A phenylalanine at the end of a strand, beside a loop rich in acidic residues, marked the site on the target, an outer membrane protein beta-barrel domain-containing protein from Alphaproteobacteria. The binder was an 86-residue minibinder that met it with two helices.

Target: MTRHAFAALAVSSAALALASTAQAQDGRFAVGAQVGTPGAGVQAQFALTDTVVLRGSYDMLRYDRDDTYDDVDYSAELEFNSPGAFIDLHPTGNALFVSAGAFFGDRSVNLDATPTGDTQIGSQTFTPAQIGNLTGTIELESTAPFVGIGFDNTFTTAGRWGFRLLAGAAFGDEPQVDLNASGGTLSNDPTFQQRLAEEEAQIQEDANDYDVLPVVQLGLNYRF

Starting design: SKNYTPEEKKEIKKLKIEAVKASGKQFKKDYKERKKEKKKIKEEYKKKGLKKHKKEYRAKLKAARMDFTEKVLLNALYLAYVLPSL

The binder's first helix lay against that phenylalanine, target Phe171, and the loop at Pro91. Its second ran from target Asp178 and Glu200 across the nonpolar strands around Ile87. All structures and binding changes here were computed, not measured. Each trial placed two mutations in the template, the best binder so far.

Trial 1 changed Thr69 to Ile and Ala80 to Tyr, at second-helix positions touching target Pro145 and Val52, respectively. The pair shifted predicted binding very unfavorably. No reliable pose emerged, so new contacts could not be assigned, although a tyrosine may have been too large for the alanine's space.

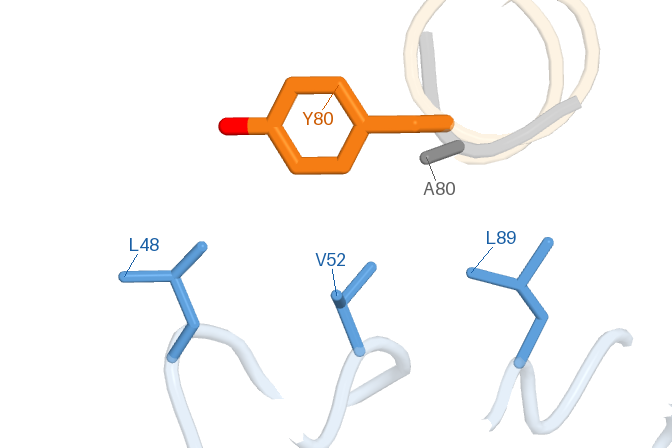
Ala80 to Tyr near target Leu48, Val52 and Leu89, with the old side chain gray, the new one orange and target residues blue. Here and below, any dashes link polar atoms that lie close in one sampled model; a bond that most other predictions lack is treated as absent in the text.

Trial 2 changed Lys16 to His and Tyr31 to Phe in the first helix. The lysine had hydrogen-bonded to the backbone of target Pro91, and the tyrosine had rested on Phe171. The model left the interface about as strong. Both replacements kept those contacts, suggesting that the tyrosine's hydroxyl was dispensable.

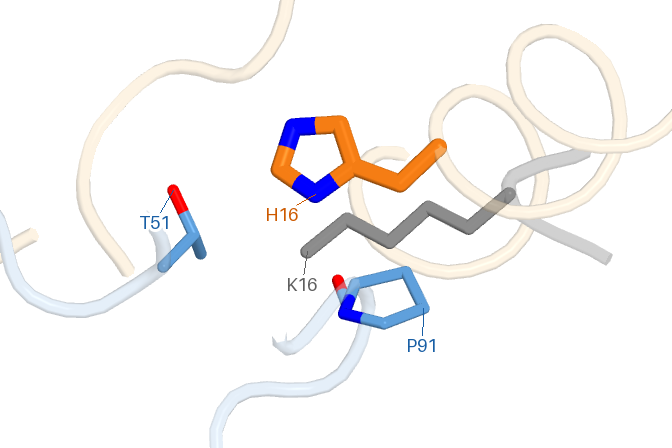
Lys16 to His beside target Thr51 and Pro91.

Trial 3 changed Arg65 to Glu and Leu83 to Met. The arginine had formed salt bridges with target Glu141 and Asp173, while the leucine had touched Thr51 and Pro91. Much predicted affinity was lost. Met83 kept only Pro91, and Glu65 put negative charge beside Asp173. Repulsion was the likely cause, and binder Arg34 also lost its bridge to that aspartate.

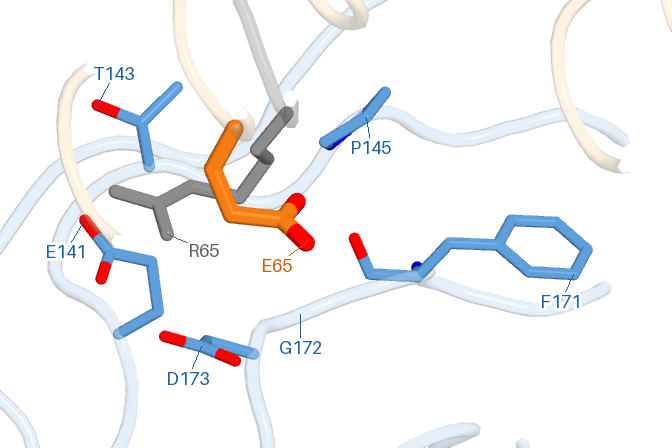
Arg65 to Glu among target Glu141, Thr143 and Asp173.

Trial 4 changed Phe27 to Tyr and Leu77 to Val, where the old residues had covered target Val147 and Phe171, and Ile87, respectively. The variant was predicted to bind far worse. Its pose was uncertain, leaving open whether a hydroxyl on a nonpolar surface or the valine's shorter reach was responsible.

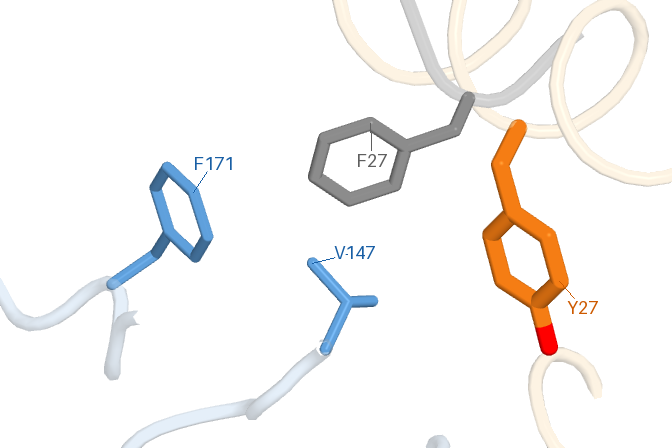
Phe27 to Tyr near target Val147 and Phe171, with the variant laid onto the earlier design's pose.

Trial 5 changed Val20 to Phe and Leu61 to Lys. The valine had sat against target Pro91, and the leucine had grazed Asp173 and Glu174. Modelled affinity decreased sharply relative to the template. Phe20 extended to target Leu89 and Val98, and Lys61 paired with Glu174, but binder Lys13 and Leu83 lost their hold around the Pro91 loop. The ring may have displaced them.

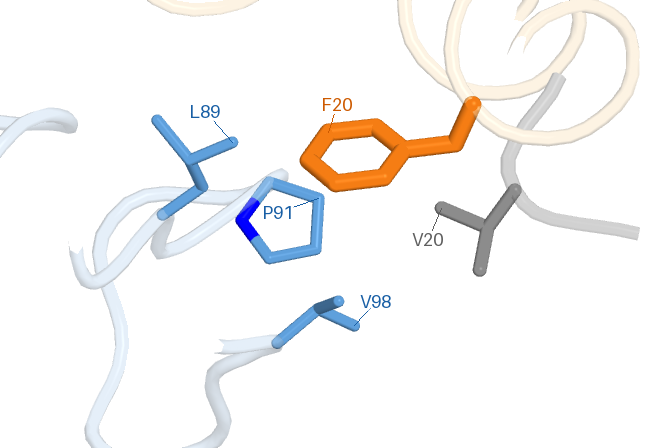
Val20 to Phe against target Leu89, Pro91 and Val98.

Trial 6 changed Lys38, which paired with target Asp173 and Asp211, to Arg, and Leu79, which lay on target Leu89, to Tyr. There was reason to expect much weaker binding. Arg38 added a bridge to Glu174, but Tyr79 scarcely reached Leu89, and binder Lys16 and Arg34 lost polar contacts. The extra charge pair apparently could not offset those losses.

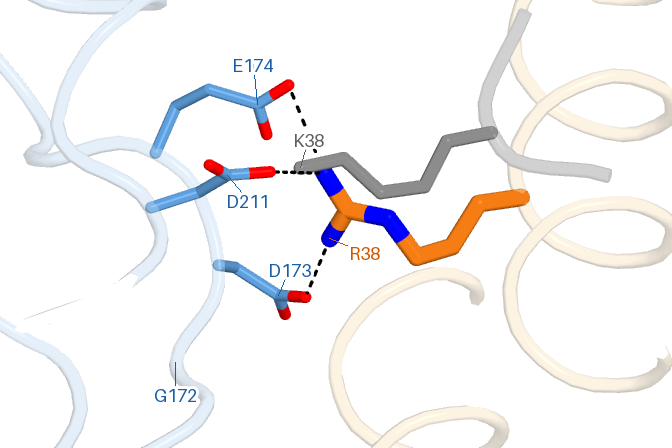
Lys38 to Arg beside target Asp173, Glu174 and Asp211.

Trial 7 changed Arg34 to Trp and Leu73 to Phe. The arginine had bonded to target Asp173 and the backbone of Phe171 and Gly172, and the leucine had covered Gly101. Together the mutations shifted predicted binding favorably. Trp34 lay on Phe171 and Gly172, while Phe73 spread over target Gly101, Ala102 and Val11. Flat rings probably suited surfaces that glycine left open, though neither was tested alone. Both entered the template.

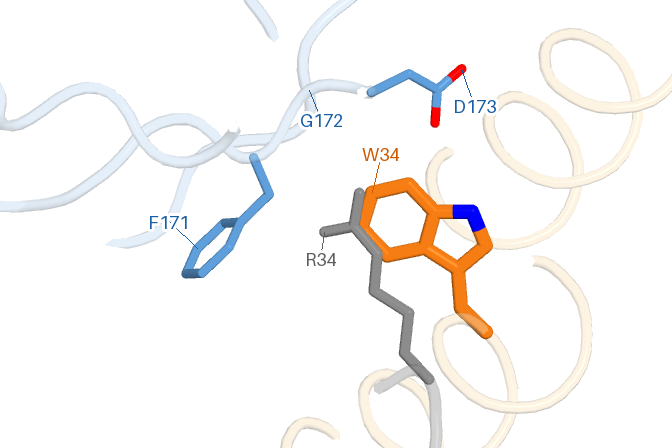
Arg34 to Trp beside target Phe171, Gly172 and Asp173.

Trial 8 returned Phe73 to Leu, from its seat on target Gly101 and Ala102, and changed Ala80, next to target Val52, to Pro. The model indicated a greatly weakened interface. Leu73 reached only Gly101, while Pro80 still touched Val52. Reduced coverage and proline's tendency to distort a helix could each have contributed.

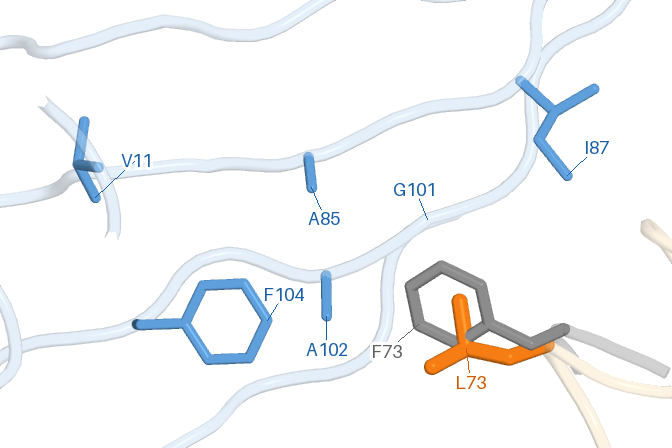
Phe73 to Leu over target Ile87, Gly101 and Ala102.

Trial 9 changed Val20, then touching target Pro91 and Val98, to Glu, and Phe73, over target Gly101 and Ala102, to Gly. The result was a large loss of computed affinity. Glu20 only brushed Pro91, and Gly73 made no lasting contact. Two nonpolar patches had been uncovered, which probably explained the drop.

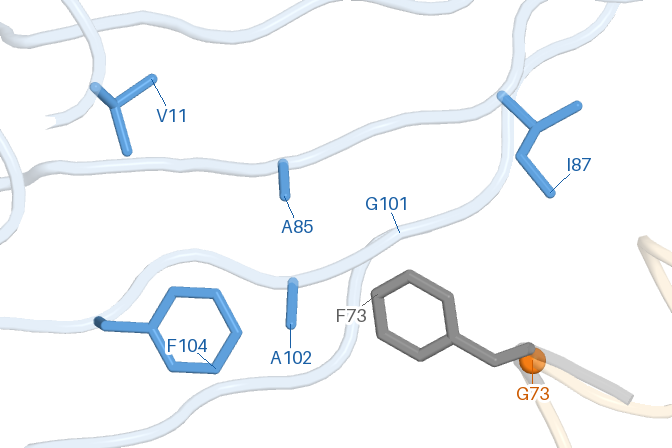
Phe73 to Gly over target Ile87, Gly101 and Ala102.

Trial 10 changed Lys16 to Arg and Lys51 to Gln. In this template the lysines only skimmed the target, the first at Pro91 and the second at Ala197 and Glu200. The variant was predicted to bind better. Arg16 lay along Pro91 and hydrogen-bonded to its backbone, while Gln51 touched Ala197 and hydrogen-bonded to Glu200. The pair seemed to secure opposite ends of the interface, and both were carried forward.

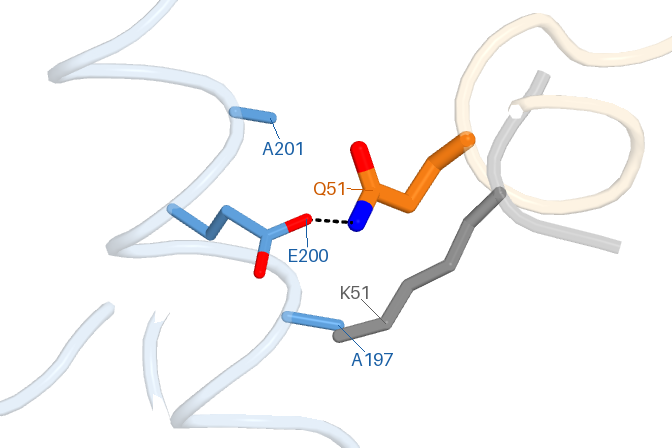
Lys51 to Gln beside target Ala197, Glu200 and Ala201.

Trial 11 changed Arg65, bonded to target Asp173 and the Thr143 backbone, to Lys, and Pro84, against target Thr49, to Asp. Modelled affinity was maintained. Lys65 kept both bonds and also paired with Glu141, while Asp84 stayed on Thr49. Positive charge at 65 appeared to matter more than which residue supplied it.

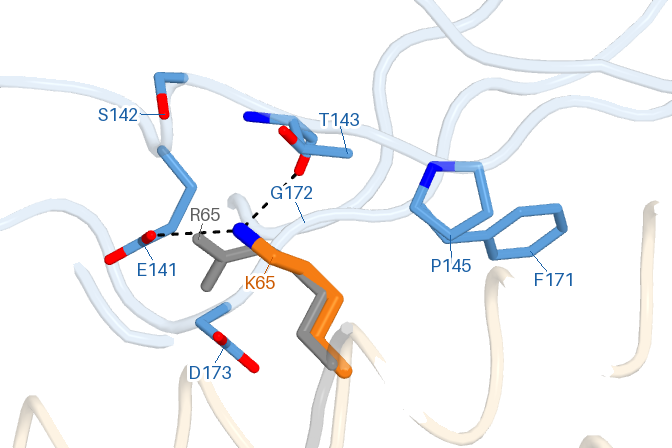
Arg65 to Lys among target Glu141, Thr143 and Asp173.

Trial 12 changed Met66, which touched target His4 and Thr143, to Ser, and Glu70, which had no stable partner, to Val. Binding was expected to be neither stronger nor weaker. Neither new residue engaged the target consistently, suggesting that both positions were peripheral.

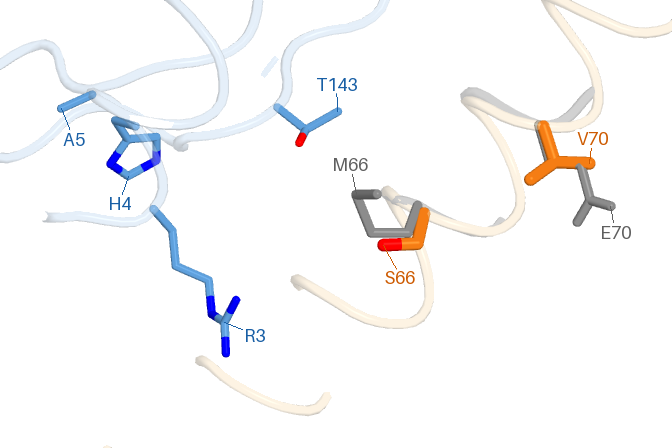
Met66 to Ser and Glu70 to Val near target His4 and Thr143.

Trial 13 changed Phe68 to Leu and Ala76 to Arg, at positions facing target Pro145 and Ile87, respectively. The pair left predicted binding about where it was. Leu68 kept Pro145, and Arg76 lay across Ile87, Leu89 and Ala100, hydrogen-bonding to the backbone of Ile87 and Ser99. Losses elsewhere, including the hydrogen bond from binder Arg16, may have cancelled these gains.

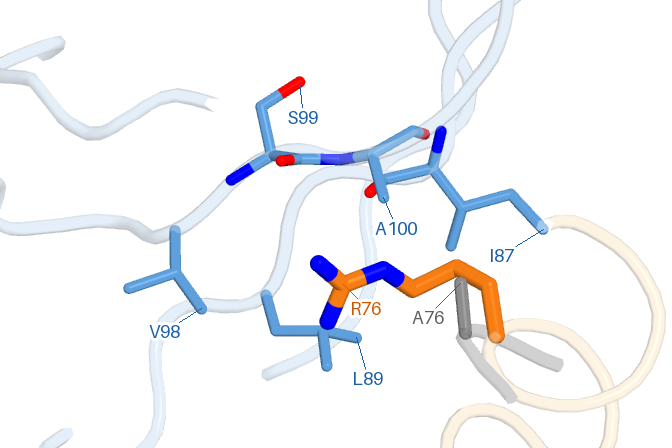
Ala76 to Arg across target Ile87, Leu89, Ser99 and Ala100.

Trial 14 changed both Arg58 and Arg65 to Lys. The former had engaged target Gln176, Val177, Asp178 and Gln204, and the latter Asp173 and Thr143. The model indicated a weakened interface. Lys65 kept its polar bonds, but Lys58 retained only its contact with Gln176, and binder Gln51 lost its partners. Because Lys65 had been tolerated in trial 11, the missing network of the branched Arg58 head group was the likelier cause.

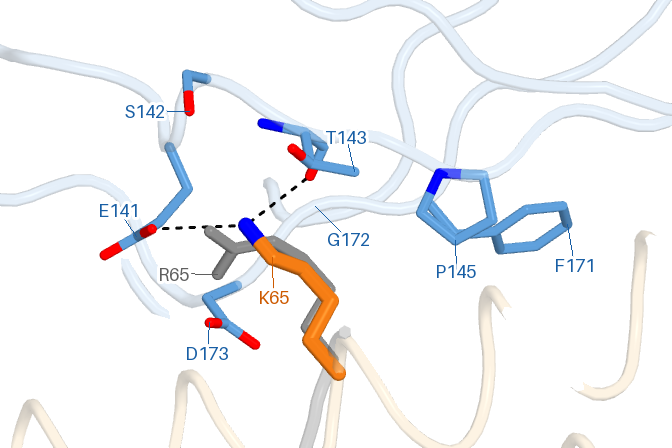
Arg65 to Lys beside target Glu141, Thr143, Pro145 and Asp173.

Trial 15 changed Phe27, on target Val147 and Phe171, to Leu, and Lys38, bonded to target Gly172 and Asp173, to Phe. Predicted affinity was neither gained nor lost. Leu27 hardly reached Val147, and Phe38 rested on Asp173 and Glu174. Binder Lys35 picked up bonds to target Gly172 and Asp211, perhaps standing in for the missing lysine.

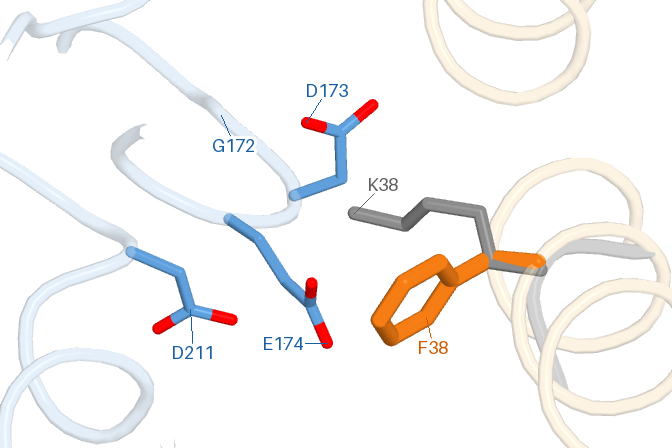
Lys38 to Phe beside target Gly172, Asp173 and Glu174.

Trial 16 changed Lys13 to His and Pro84 to Tyr, near the two ends of the binder chain, which touched target Thr92 and Thr49, respectively. The variant was predicted to bind about as well. Each new residue kept the same partner, consistent with permissive positions at the rim.

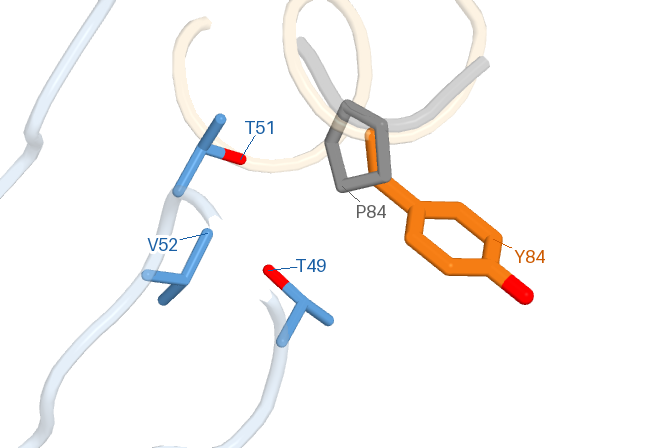
Pro84 to Tyr near target Thr49, Thr51 and Val52.

Trial 17 changed Leu61, on target Asp173 and Glu174, to Asn, and Ala76, on target Ile87, to Ile. Computed affinity held at the template's level. Asn61 kept only Asp173, while Ile76 extended to Leu89 and Ala100. Position 76 again seemed to have room for a larger side chain, with no evident benefit.

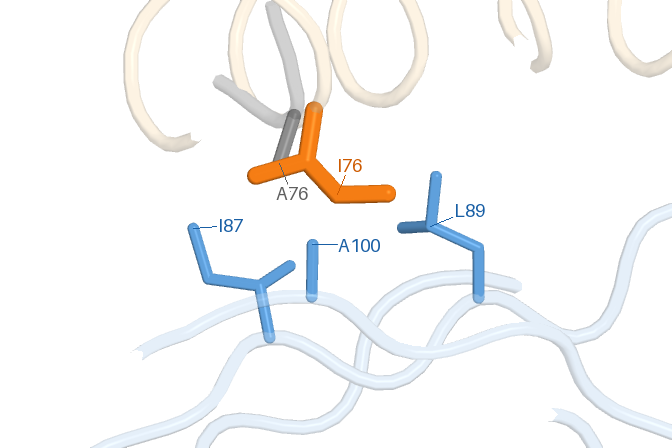
Ala76 to Ile against target Ile87, Leu89 and Ala100.

Trial 18 changed Arg58, with its bonds to target Val177, Asp178 and Gln204, to Ser, and Ala76, beside target Ile87, to Leu. There was reason to expect far weaker binding. Leu76 made the same contacts as the tolerated isoleucine, whereas Ser58 merely grazed Gln176. Loss of the arginine's network was again the probable cause.

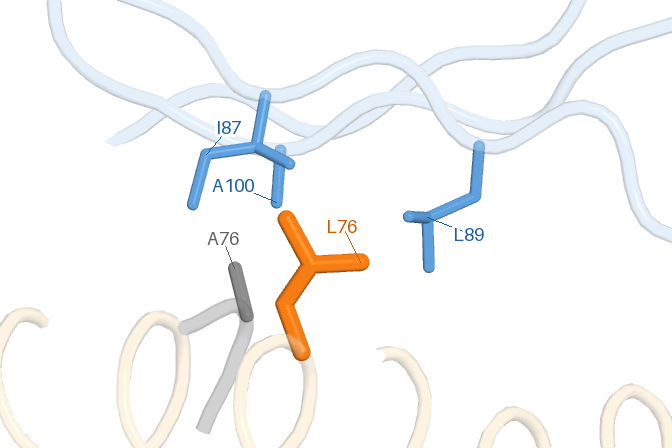
Ala76 to Leu against target Ile87, Leu89 and Ala100.

The best design was the template set in trial 10, carrying Lys16 to Arg, Arg34 to Trp, Lys51 to Gln and Leu73 to Phe. It was predicted to bind far better than the starting design, with a confidently modelled interface.

Final design: SKNYTPEEKKEIKKLRIEAVKASGKQFKKDYKEWKKEKKKIKEEYKKKGLQKHKKEYRAKLKAARMDFTEKVFLNALYLAYVLPSL

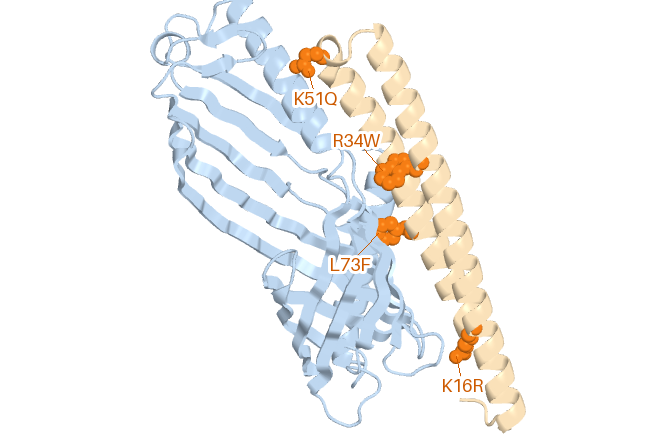
The final complex, with the target pale blue, the binder pale orange and side chains that differ from the start as orange spheres.

Overall, the predictions favored a binder that matched both the acidic and the nonpolar parts of this target. The acidic part called for arginine at binder position 58, facing target Asp178 and Gln204, and arginine or lysine at 65, facing Glu141 and Asp173. Aromatic rings were favored as a pair, with Trp34 on target Phe171 and Gly172 and Phe73 on Gly101 and Ala102. So were the hydrogen-bond donors Arg16 and Gln51, facing the target's Pro91 backbone and Glu200.

Along the nonpolar strands, the predictions supported keeping binder Val20, Leu77, Leu79 and Ala80, while positions 13, 66, 70, 76 and 84 accepted varied side chains. They argued against negative charge at 65, shortening Arg58, shrinking Phe73, and bulk or proline at 80, although each of these was seen only alongside a second mutation. Added contacts did not by themselves raise predicted affinity, particularly when existing ones were lost.